Redesigning a minibinder against a YhcH/YjgK/YiaL family protein, round by round

The target is a YhcH/YjgK/YiaL family protein from Pseudomonadota, and the binder is a minibinder of 78 residues.

Target sequence: MLLSHIALLDREADHIPAALLRGLRFLAETDIESLPAGRFDIDGDRLFALVQDYDTEPKDKKRAESHARYIDIQYVARGLEVIGYAPLHHGGAVEEDRLAERDVQFFASVADETDLLLGPGSYAVFHPTDIHRPGCCDDRSRKVRKVVVKVLA

Starting binder sequence: MTKEQLEERAAAALAAMRGENPEKYDYGFEVKDAAFDGESFYLVLLTSSEGEHAGVYIPQEDNPSREEVEKMNKHAIQ

The two are predicted to dock like this:
């Protein structure tokens, strides 16, 4: 897991793997607000982006998840979002397994979860060994534009 | 990229819209210029009859002309 801000990308680039760096360059150099919400194919199944508009919800209404095939770059373009984080070995029972058809599984519980706060320009990288609970609110529901860049692991 | 590969990528982007069949999109797309990471693209924006959107980034260096990309949609793009 990596938590940072897109404004630091040029200073951090030498420490970021090339495939992730390409996804971050897309976020840094694209006018995200000019795009409609939807799916954007950047380099076939190796790299794509999901532009999403939604309201954040209380953490107890959100599910913790992980992915097996893709690394997530979760970038907040507008608003404020809390994302819960834990390493995979803190995951309890899997309550729903959609890995084969959707590359996602959901956990019934997660031990020792850490809350990550993401404002405009913030991003977090979740590898297959990182559990994340996206879409959580801080003290109230907020409108968020989120971009999830999927990088083939 | 060949025309066949471009059509395949556009179809894949549409299919990712919750398993939608690409043939459900019965109107045209908009083509824009875009750039990132030192590379130039055509961004092909697709809109469904229900107002859903998808996009495909097509590298300009290896691909058909802008006019050819626009012709892939049977409906005019403004």
């Amino acid at each position: 897991m990596l938590l940072s801000h897109i404004a630091l990308l040029d200073r951090e680039a030498d420490h970021i793997p090339a495939a992730l760096l390409r996804g971050l360059r897309f976020l840094a150099e694209t006018d995200i607000e000019s795009l409609p919400a939807g799916r954007f194919d950047i380099d076939g199944d190796r790299l794509f982006a999901l532009v999403q508009d939604y309201d954040t919800e209380p953490k107890d209404k959100k599910r913790a998840e992980s992915h097996a095939r893709y690394i997530d770059i979760q970038y907040v373009a507008r608003g404020l979002e809390v994302i819960g984080y834990a390493p995979l070995h803190h995951g309890g029972a899997v309550e729903e397994d959609r890995l084969a058809e959707r590359d996602v599984q959901f956990f019934a519980s997660v031990a020792d979860e850490t809350d990550l706060l993401l404002g405009p320009g913030s991003y977090a990288v979740f590898h297959p060994t990182d559990i994340h609970r996206p879409g959580c609110c801080d003290d109230r529901s907020r409108k968020v534009r989120k971009v999830v860049v999927k990088v083939l692991a | 990229m060949t025309k066949e590969q471009l059509e395949e990528r556009a179809a894949a982007a549409l299919a990712a819209m919750r398993g939608e069949n690409p043939e459900k999109y019965d109107y045209g797309f908009e083509v824009k210029d875009a750039a990132f990471d030192g590379e130039s693209f055509y961004l092909v924006l697709l809109t469904s009859s229900e107002g859903e959107h998808a996009g495909v980034y097509i590298p300009q260096e290896d691909n058909p002309s802008r006019e050819e990309v626009e012709k892939m949609n049977k409906h005019a793009i403004q």

The structures and binding effects described here are all computed predictions; none has been measured.

The first round tries p.Tyr57Trp, in strand 3 of the binder. With this replacement, the binder is predicted to bind the target less avidly than the starting design, which stays the incumbent. Tyr57 packs against the target's Phe26, Phe40 and Ile42, and pairs backbone to backbone with the target's Asp41. Trp57 keeps all of that except Phe40. Nearby, binder Leu43 also loses Phe40, and binder Arg9 loses its salt bridge with Asp41, while binder Met17 gains a contact with Asp41. Tryptophan is larger than tyrosine, and the extra bulk may fit this patch less well.

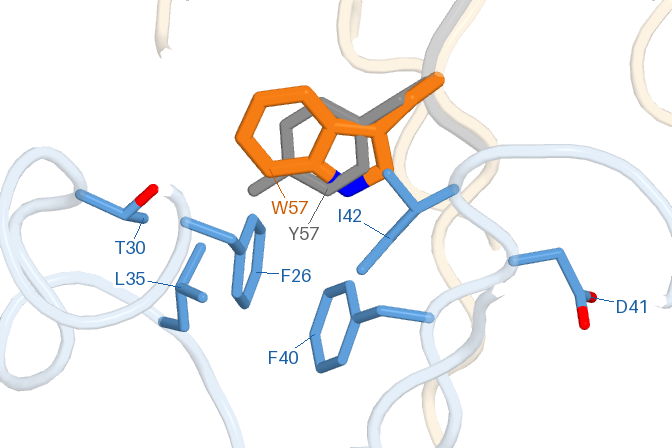
Close-up of p.Tyr57Trp, with the old side chain in gray, the new one in orange, and target residues including Phe26, Phe40, Asp41 and Ile42 in blue. Each close-up shows one of several predicted models, with close polar atoms joined by dashes; the text goes by what most predictions agree on, which may be fewer bonds.

Next comes p.Phe41Ile, in strand 2. In terms of binding, it is predicted to be a large step backward from the incumbent, which stays in place. Phe41 only grazes the target's Arg22, and Ile41 has no steady contact at all, yet binder Asp37 picks up a salt bridge with that same arginine. These contacts don't account for so big a drop. Isoleucine is smaller and not aromatic, so the loss may lie within the binder itself.

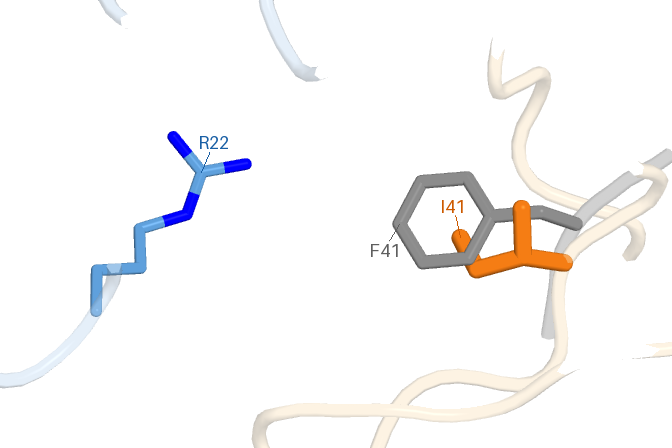
Close-up of p.Phe41Ile beside the target's Arg22.

The following round stays in strand 2 with p.Ser40Val. Predicted affinity for the target increases relative to the incumbent, so Val40 is carried forward. Neither serine nor valine steadily touches the target. Elsewhere, binder Met17 now reaches the target's Gly44, and binder Arg18 lies against the target's Arg39 despite their like charges. In exchange, binder Arg9 gives up its salt bridge with Asp41, and binder Val56 its contact there. This mixed trade leaves the gain unexplained, though a greasy side chain may simply suit this spot better than a polar one.

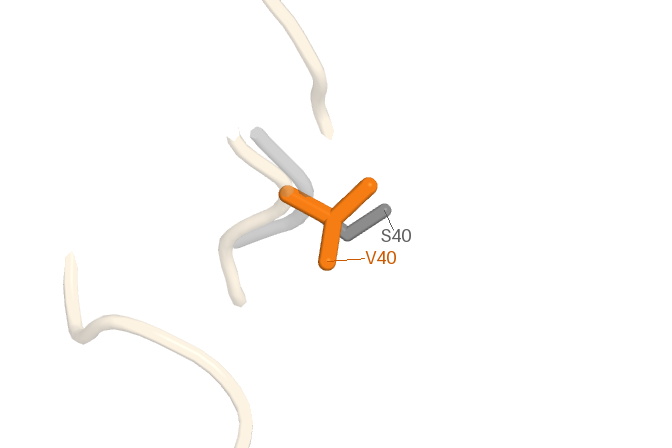
Close-up of p.Ser40Val, with no target residue near enough to be drawn.

One position earlier in the strand, the next replacement is p.Glu39Met. After it, the binder is predicted to bind about as before, and the incumbent keeps Glu39. The glutamate forms a salt bridge with the target's Arg22; the uncharged methionine can't, and makes no steady contact of its own. Binder Phe36 also loses the target's Arg25. The salt bridge, then, may add little to the predicted binding.

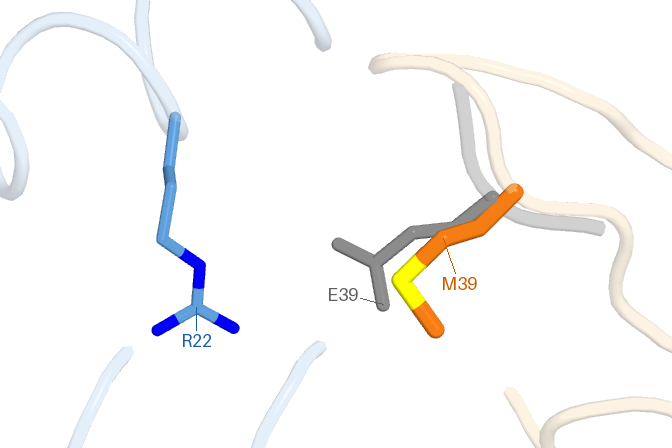
Close-up of p.Glu39Met beside the target's Arg22.

Attention moves to helix 1 with p.Leu14Lys. This variant is predicted to bind the target worse than the incumbent, and it is set aside. Leu14 has only a marginal contact with the target's Asp41, and Lys14 has none. The changes are felt nearby: binder Met17 lets go of the target's Gly44, and binder Arg18 moves away from the target's Arg39. Putting a charge where a greasy side chain sat may disturb how this helix rests on the target.

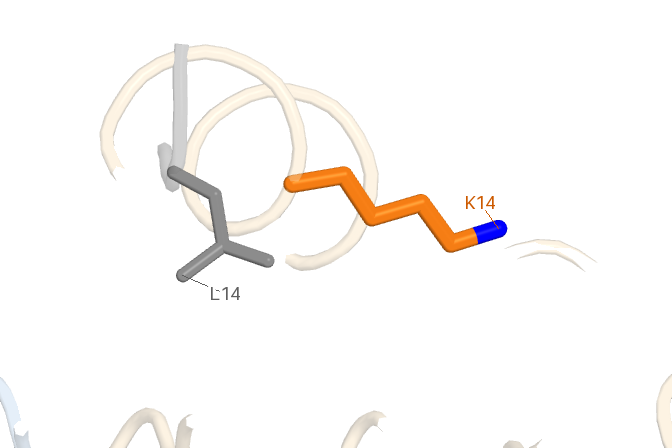
Close-up of p.Leu14Lys, with the old binder laid onto the new pose and no target residue near enough to be drawn.

In strand 3, the replacement is p.Gly55Thr. The verdict is greatly reduced binding, as predicted, and the incumbent stands. Gly55 pairs backbone to backbone with the target's Arg39 and Asp41. With Thr55, the model no longer settles on a placement it can trust, so the new contacts can't be read. Glycine has no side chain, and threonine's added bulk may crowd the place where the two backbones meet.

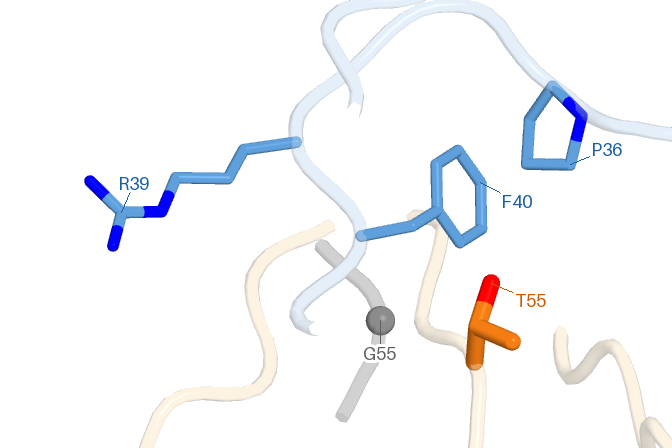
Close-up of p.Gly55Thr near the target's Pro36, Arg39 and Phe40.

Two replacements arrive together in the next round: p.Asp37Asn, in a loop, and p.His53Gln, in strand 3. With the pair, the binder is predicted to bind the target far less avidly, and the incumbent is unchanged. Asp37 packs against the target's Arg22 and Arg25, and its backbone hydrogen-bonds to the target's Glu29. His53 packs on the target's Pro36. No reliable pose emerges for the double variant. Asparagine lacks the negative charge that suits two arginines, and glutamine lacks histidine's ring, but this round can't say which loss matters.

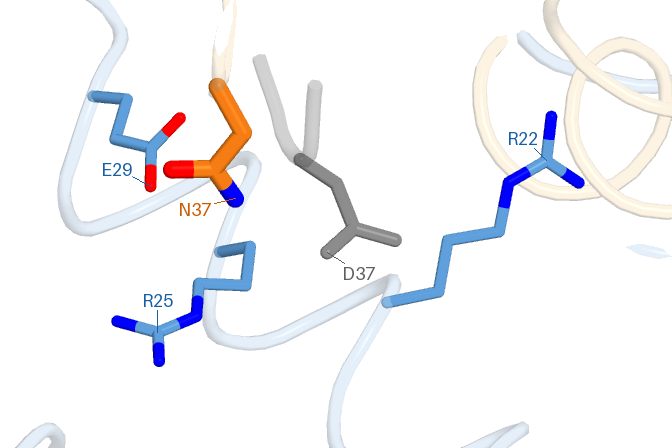
Close-up of p.Asp37Asn, laid onto the earlier design's pose, with the target's Arg22, Arg25 and Glu29.

Back in strand 2, p.Leu43Glu is tried. In terms of binding, it is predicted to be a large step backward from the incumbent, which holds. Leu43 packs against the target's Phe40, greasy against aromatic. The glutamate variant yields no dependable pose. A likely reason is that a negative charge is a poor partner for that ring.

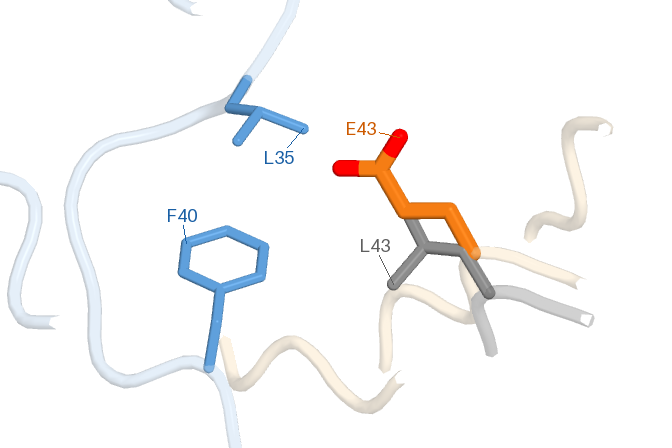
Close-up of p.Leu43Glu, laid onto the earlier design's pose, with the target's Leu35 and Phe40.

Strand 1 is next, with p.Ala35Val. Predicted affinity is maintained, more or less, with the incumbent as reference, and Ala35 stays. Both alanine and valine do no more than brush the target's Glu29. Binder Asp37 loses its contact with the target's Arg22 but is otherwise undisturbed. Valine is only a little larger, which fits the small effect.

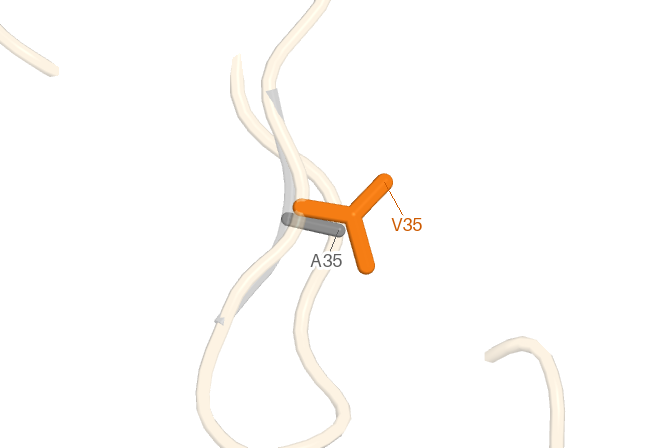
Close-up of p.Ala35Val, with no target residue near enough to be drawn.

Its neighbor is changed by p.Phe36Leu. After this replacement, the binder is predicted to bind much more loosely, so the incumbent keeps Phe36. The phenylalanine lies against the target's Arg25, Phe26, Glu29 and Ile42, a broad set of contacts for one side chain. With Leu36, the predicted placement can't be relied on. Leucine is greasy too, but smaller and without a ring, and it may not cover the same surface.

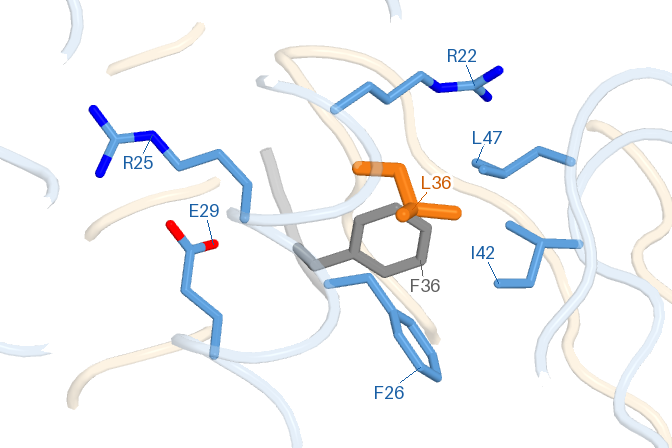
Close-up of p.Phe36Leu, laid onto the earlier design's pose, with target residues including Arg25, Phe26, Glu29 and Ile42.

Another pair follows, p.Glu39Arg in strand 2 and p.Gly55Gln in strand 3. The double variant is predicted to bind the target far worse, and the incumbent remains. Glu39 has its salt bridge with the target's Arg22, and Gly55 its backbone pairing with the target's Arg39 and Asp41. The variant gives no trustworthy pose. Arg39 in the binder would set like charges against each other, and Gln55 adds bulk where p.Gly55Thr also fared badly. The two effects can't be separated here.

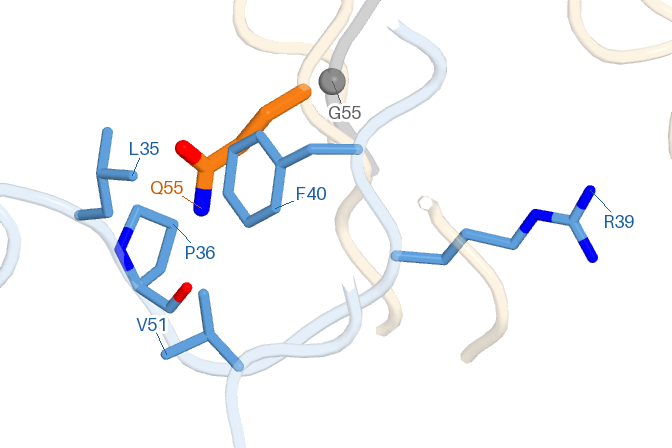
Close-up of p.Gly55Gln, laid onto the earlier design's pose, with target residues including Pro36, Arg39 and Phe40.

The next pair is p.Ala15Val, in helix 1, and p.Asn21Asp, in a loop. The verdict is improved binding, again as a prediction, and both replacements join the incumbent. None of the four side chains, old or new, steadily touches the target, and no other contact changes. The contacts therefore don't explain the gain, nor can it be assigned to either replacement.

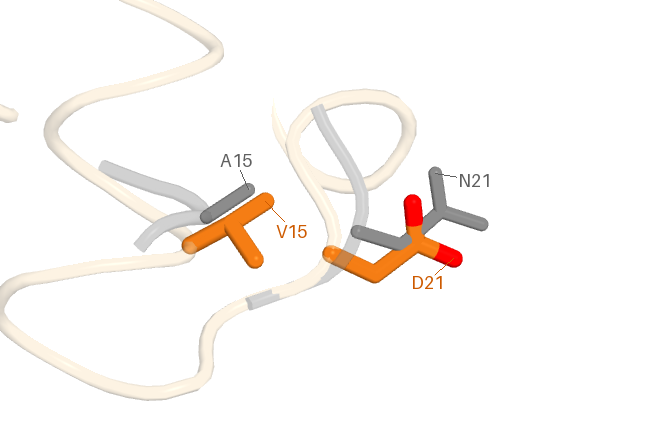
Close-up of p.Ala15Val and p.Asn21Asp, with no target residue near enough to be drawn.

In strand 1, p.Asp33Asn removes a negative charge. With it, the binder is predicted to bind the target just about as before, and the incumbent keeps Asp33. Neither version makes steady contact with the target, which is consistent with the charge mattering little here.

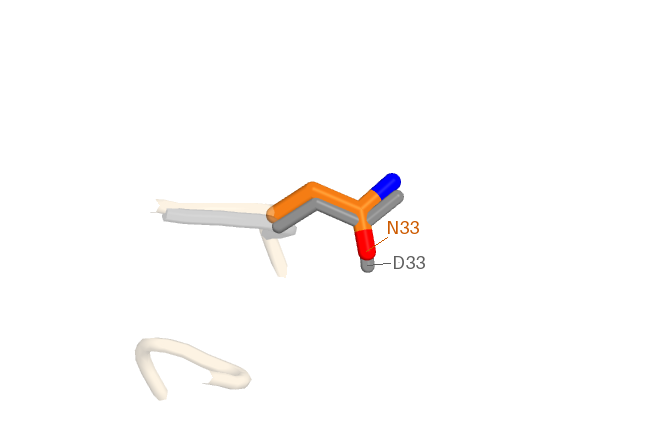
Close-up of p.Asp33Asn, with no target residue near enough to be drawn.

Now p.Arg18Asn, in helix 1, is combined with p.Tyr57Asn, in strand 3. In terms of binding, the pair is predicted to be a large step backward from the incumbent, which stays. Arg18 forms a salt bridge with the target's Asp41, and its side chain hydrogen-bonds to the backbone of the target's Arg39. Tyr57 packs on the target's Phe26, Phe40 and Ile42. The model finds no convincing pose for the variant. Asparagine brings neither arginine's charge nor tyrosine's ring, but the shares of the loss are unknown.

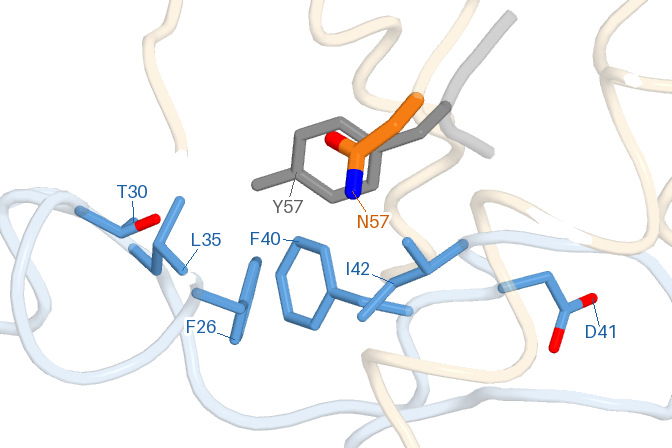
Close-up of p.Tyr57Asn, laid onto the earlier design's pose, with target residues including Phe26, Phe40, Asp41 and Ile42.

Position 14 returns with p.Leu14Phe. Predicted affinity decreases relative to the incumbent, and Leu14 is kept. Neither side chain steadily touches the target, but binder Arg18 loses both its salt bridge with the target's Asp41 and its hydrogen bond to the backbone of the target's Arg39. Phenylalanine is greasy like leucine but larger, so size as well as charge may matter at this position.

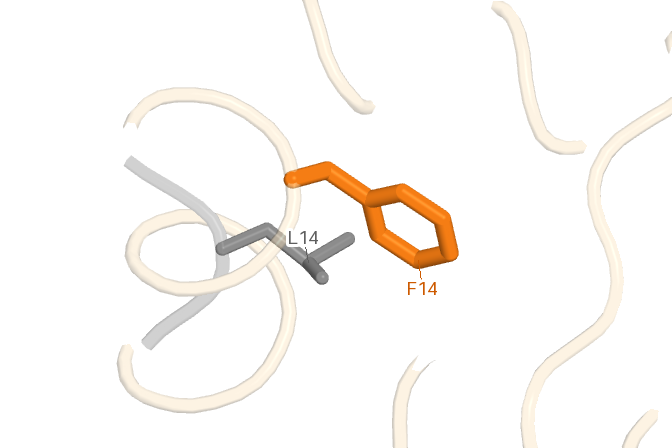
Close-up of p.Leu14Phe, with the old binder laid onto the new pose and no target residue near enough to be drawn.

In the loop, p.Asp37Glu keeps the charge and lengthens the side chain. After this replacement, the binder is predicted to bind less tightly, and the incumbent retains Asp37. Glu37 keeps the contacts with the target's Arg22 and Arg25 and the backbone hydrogen bond to Glu29, and even adds a salt bridge with Arg22. The contacts alone would not suggest a loss; the longer side chain may fit less comfortably.

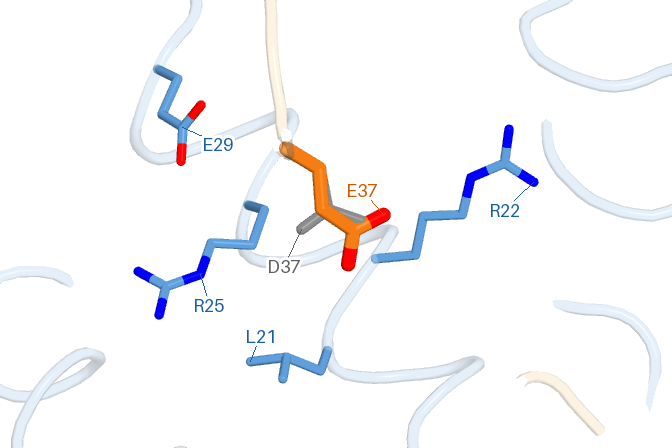
Close-up of p.Asp37Glu, with target residues including Arg22, Arg25 and Glu29.

Helix 2 is the setting for p.Asn73Leu. This variant is predicted to bind the target better than the incumbent, and Leu73 is carried forward. Neither residue steadily touches the target itself. Close by, however, binder His75 gains a hydrogen bond to the target's Asp41 and packs on Asp45, while the backbone of binder Ala76 also hydrogen-bonds to Asp41. Binder Met17 loses the target's Gly44 and Asp45, and binder Arg18 its hydrogen bond to the backbone of Arg39. Swapping a polar side chain for a greasy one may help settle the end of the helix against the target.

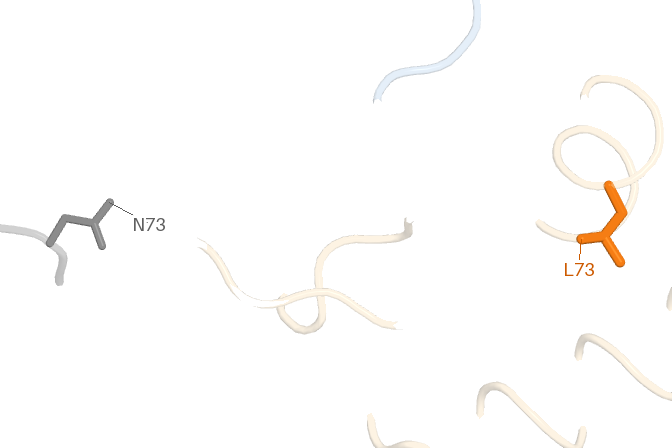
Close-up of p.Asn73Leu, with the old binder laid onto the new pose and no target residue near enough to be drawn.

At the end of the chain, p.Gln78Asn shortens a polar side chain. The verdict is essentially unchanged binding, by prediction, and Gln78 stays. The glutamine only skims the target's Arg39, and the asparagine doesn't reach it steadily, so there was little contact to lose.

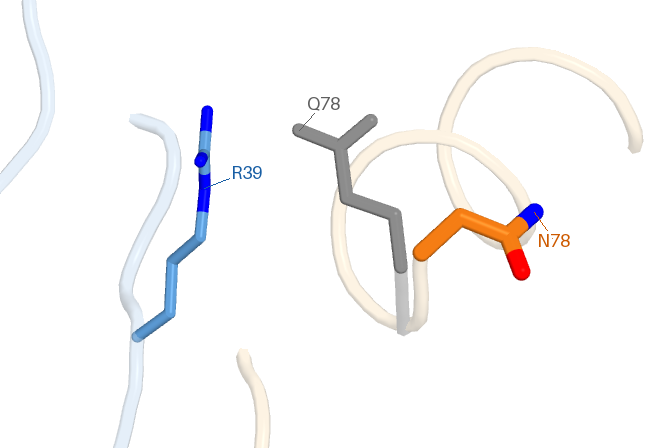
Close-up of p.Gln78Asn beside the target's Arg39.

The best design overall is therefore the one carrying p.Ser40Val, p.Ala15Val, p.Asn21Asp and p.Asn73Leu. It is predicted to bind far better than the starting design, with a confidently modelled interface.

Final binder sequence: MTKEQLEERAAAALVAMRGEDPEKYDYGFEVKDAAFDGEVFYLVLLTSSEGEHAGVYIPQEDNPSREEVEKMLKHAIQ

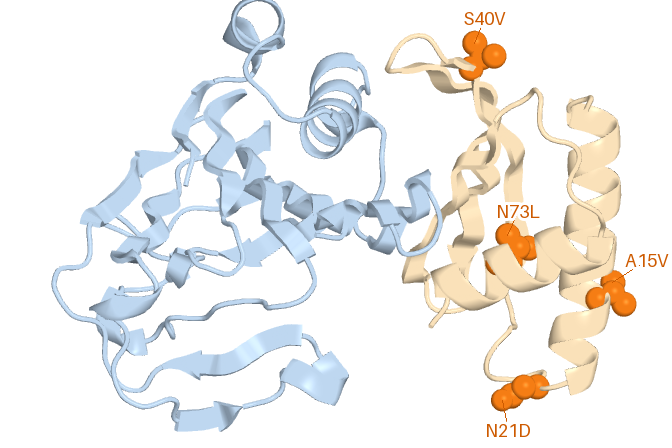
The whole final complex, with the target in pale blue, the binder in pale orange, and the side chains that differ from the start as orange spheres.

What does this target want from a binder? The predictions favor a greasy, partly aromatic face against the target's Phe26, Pro36, Phe40 and Ile42. Position 36 wants phenylalanine, since even leucine carries a large predicted cost. Position 43 wants a greasy side chain, not a negative charge. Leu45 packs on the target's Pro36 and Phe40 but was never varied. Tyrosine is the best residue tried at position 57, with tryptophan a predicted step down.

Position 55 is best left as glycine: threonine alone is predicted to cost a lot, and glutamine fails in company. At position 37, aspartate beats the longer glutamate, while asparagine was tried only alongside the change at His53, so the verdicts on Asn37 and Gln53 stay open. Glu39 faces the target's Arg22, yet methionine does about as well there; arginine is best avoided, though it was tested only with a second change.

Some positions matter without much contact. The predictions favor keeping Phe41 and Leu14, and none of the four replacements in the best design steadily touches the target. Finally, the target's Asp41 appears to welcome hydrogen bonds from the end of helix 2, at the binder's His75 and Ala76.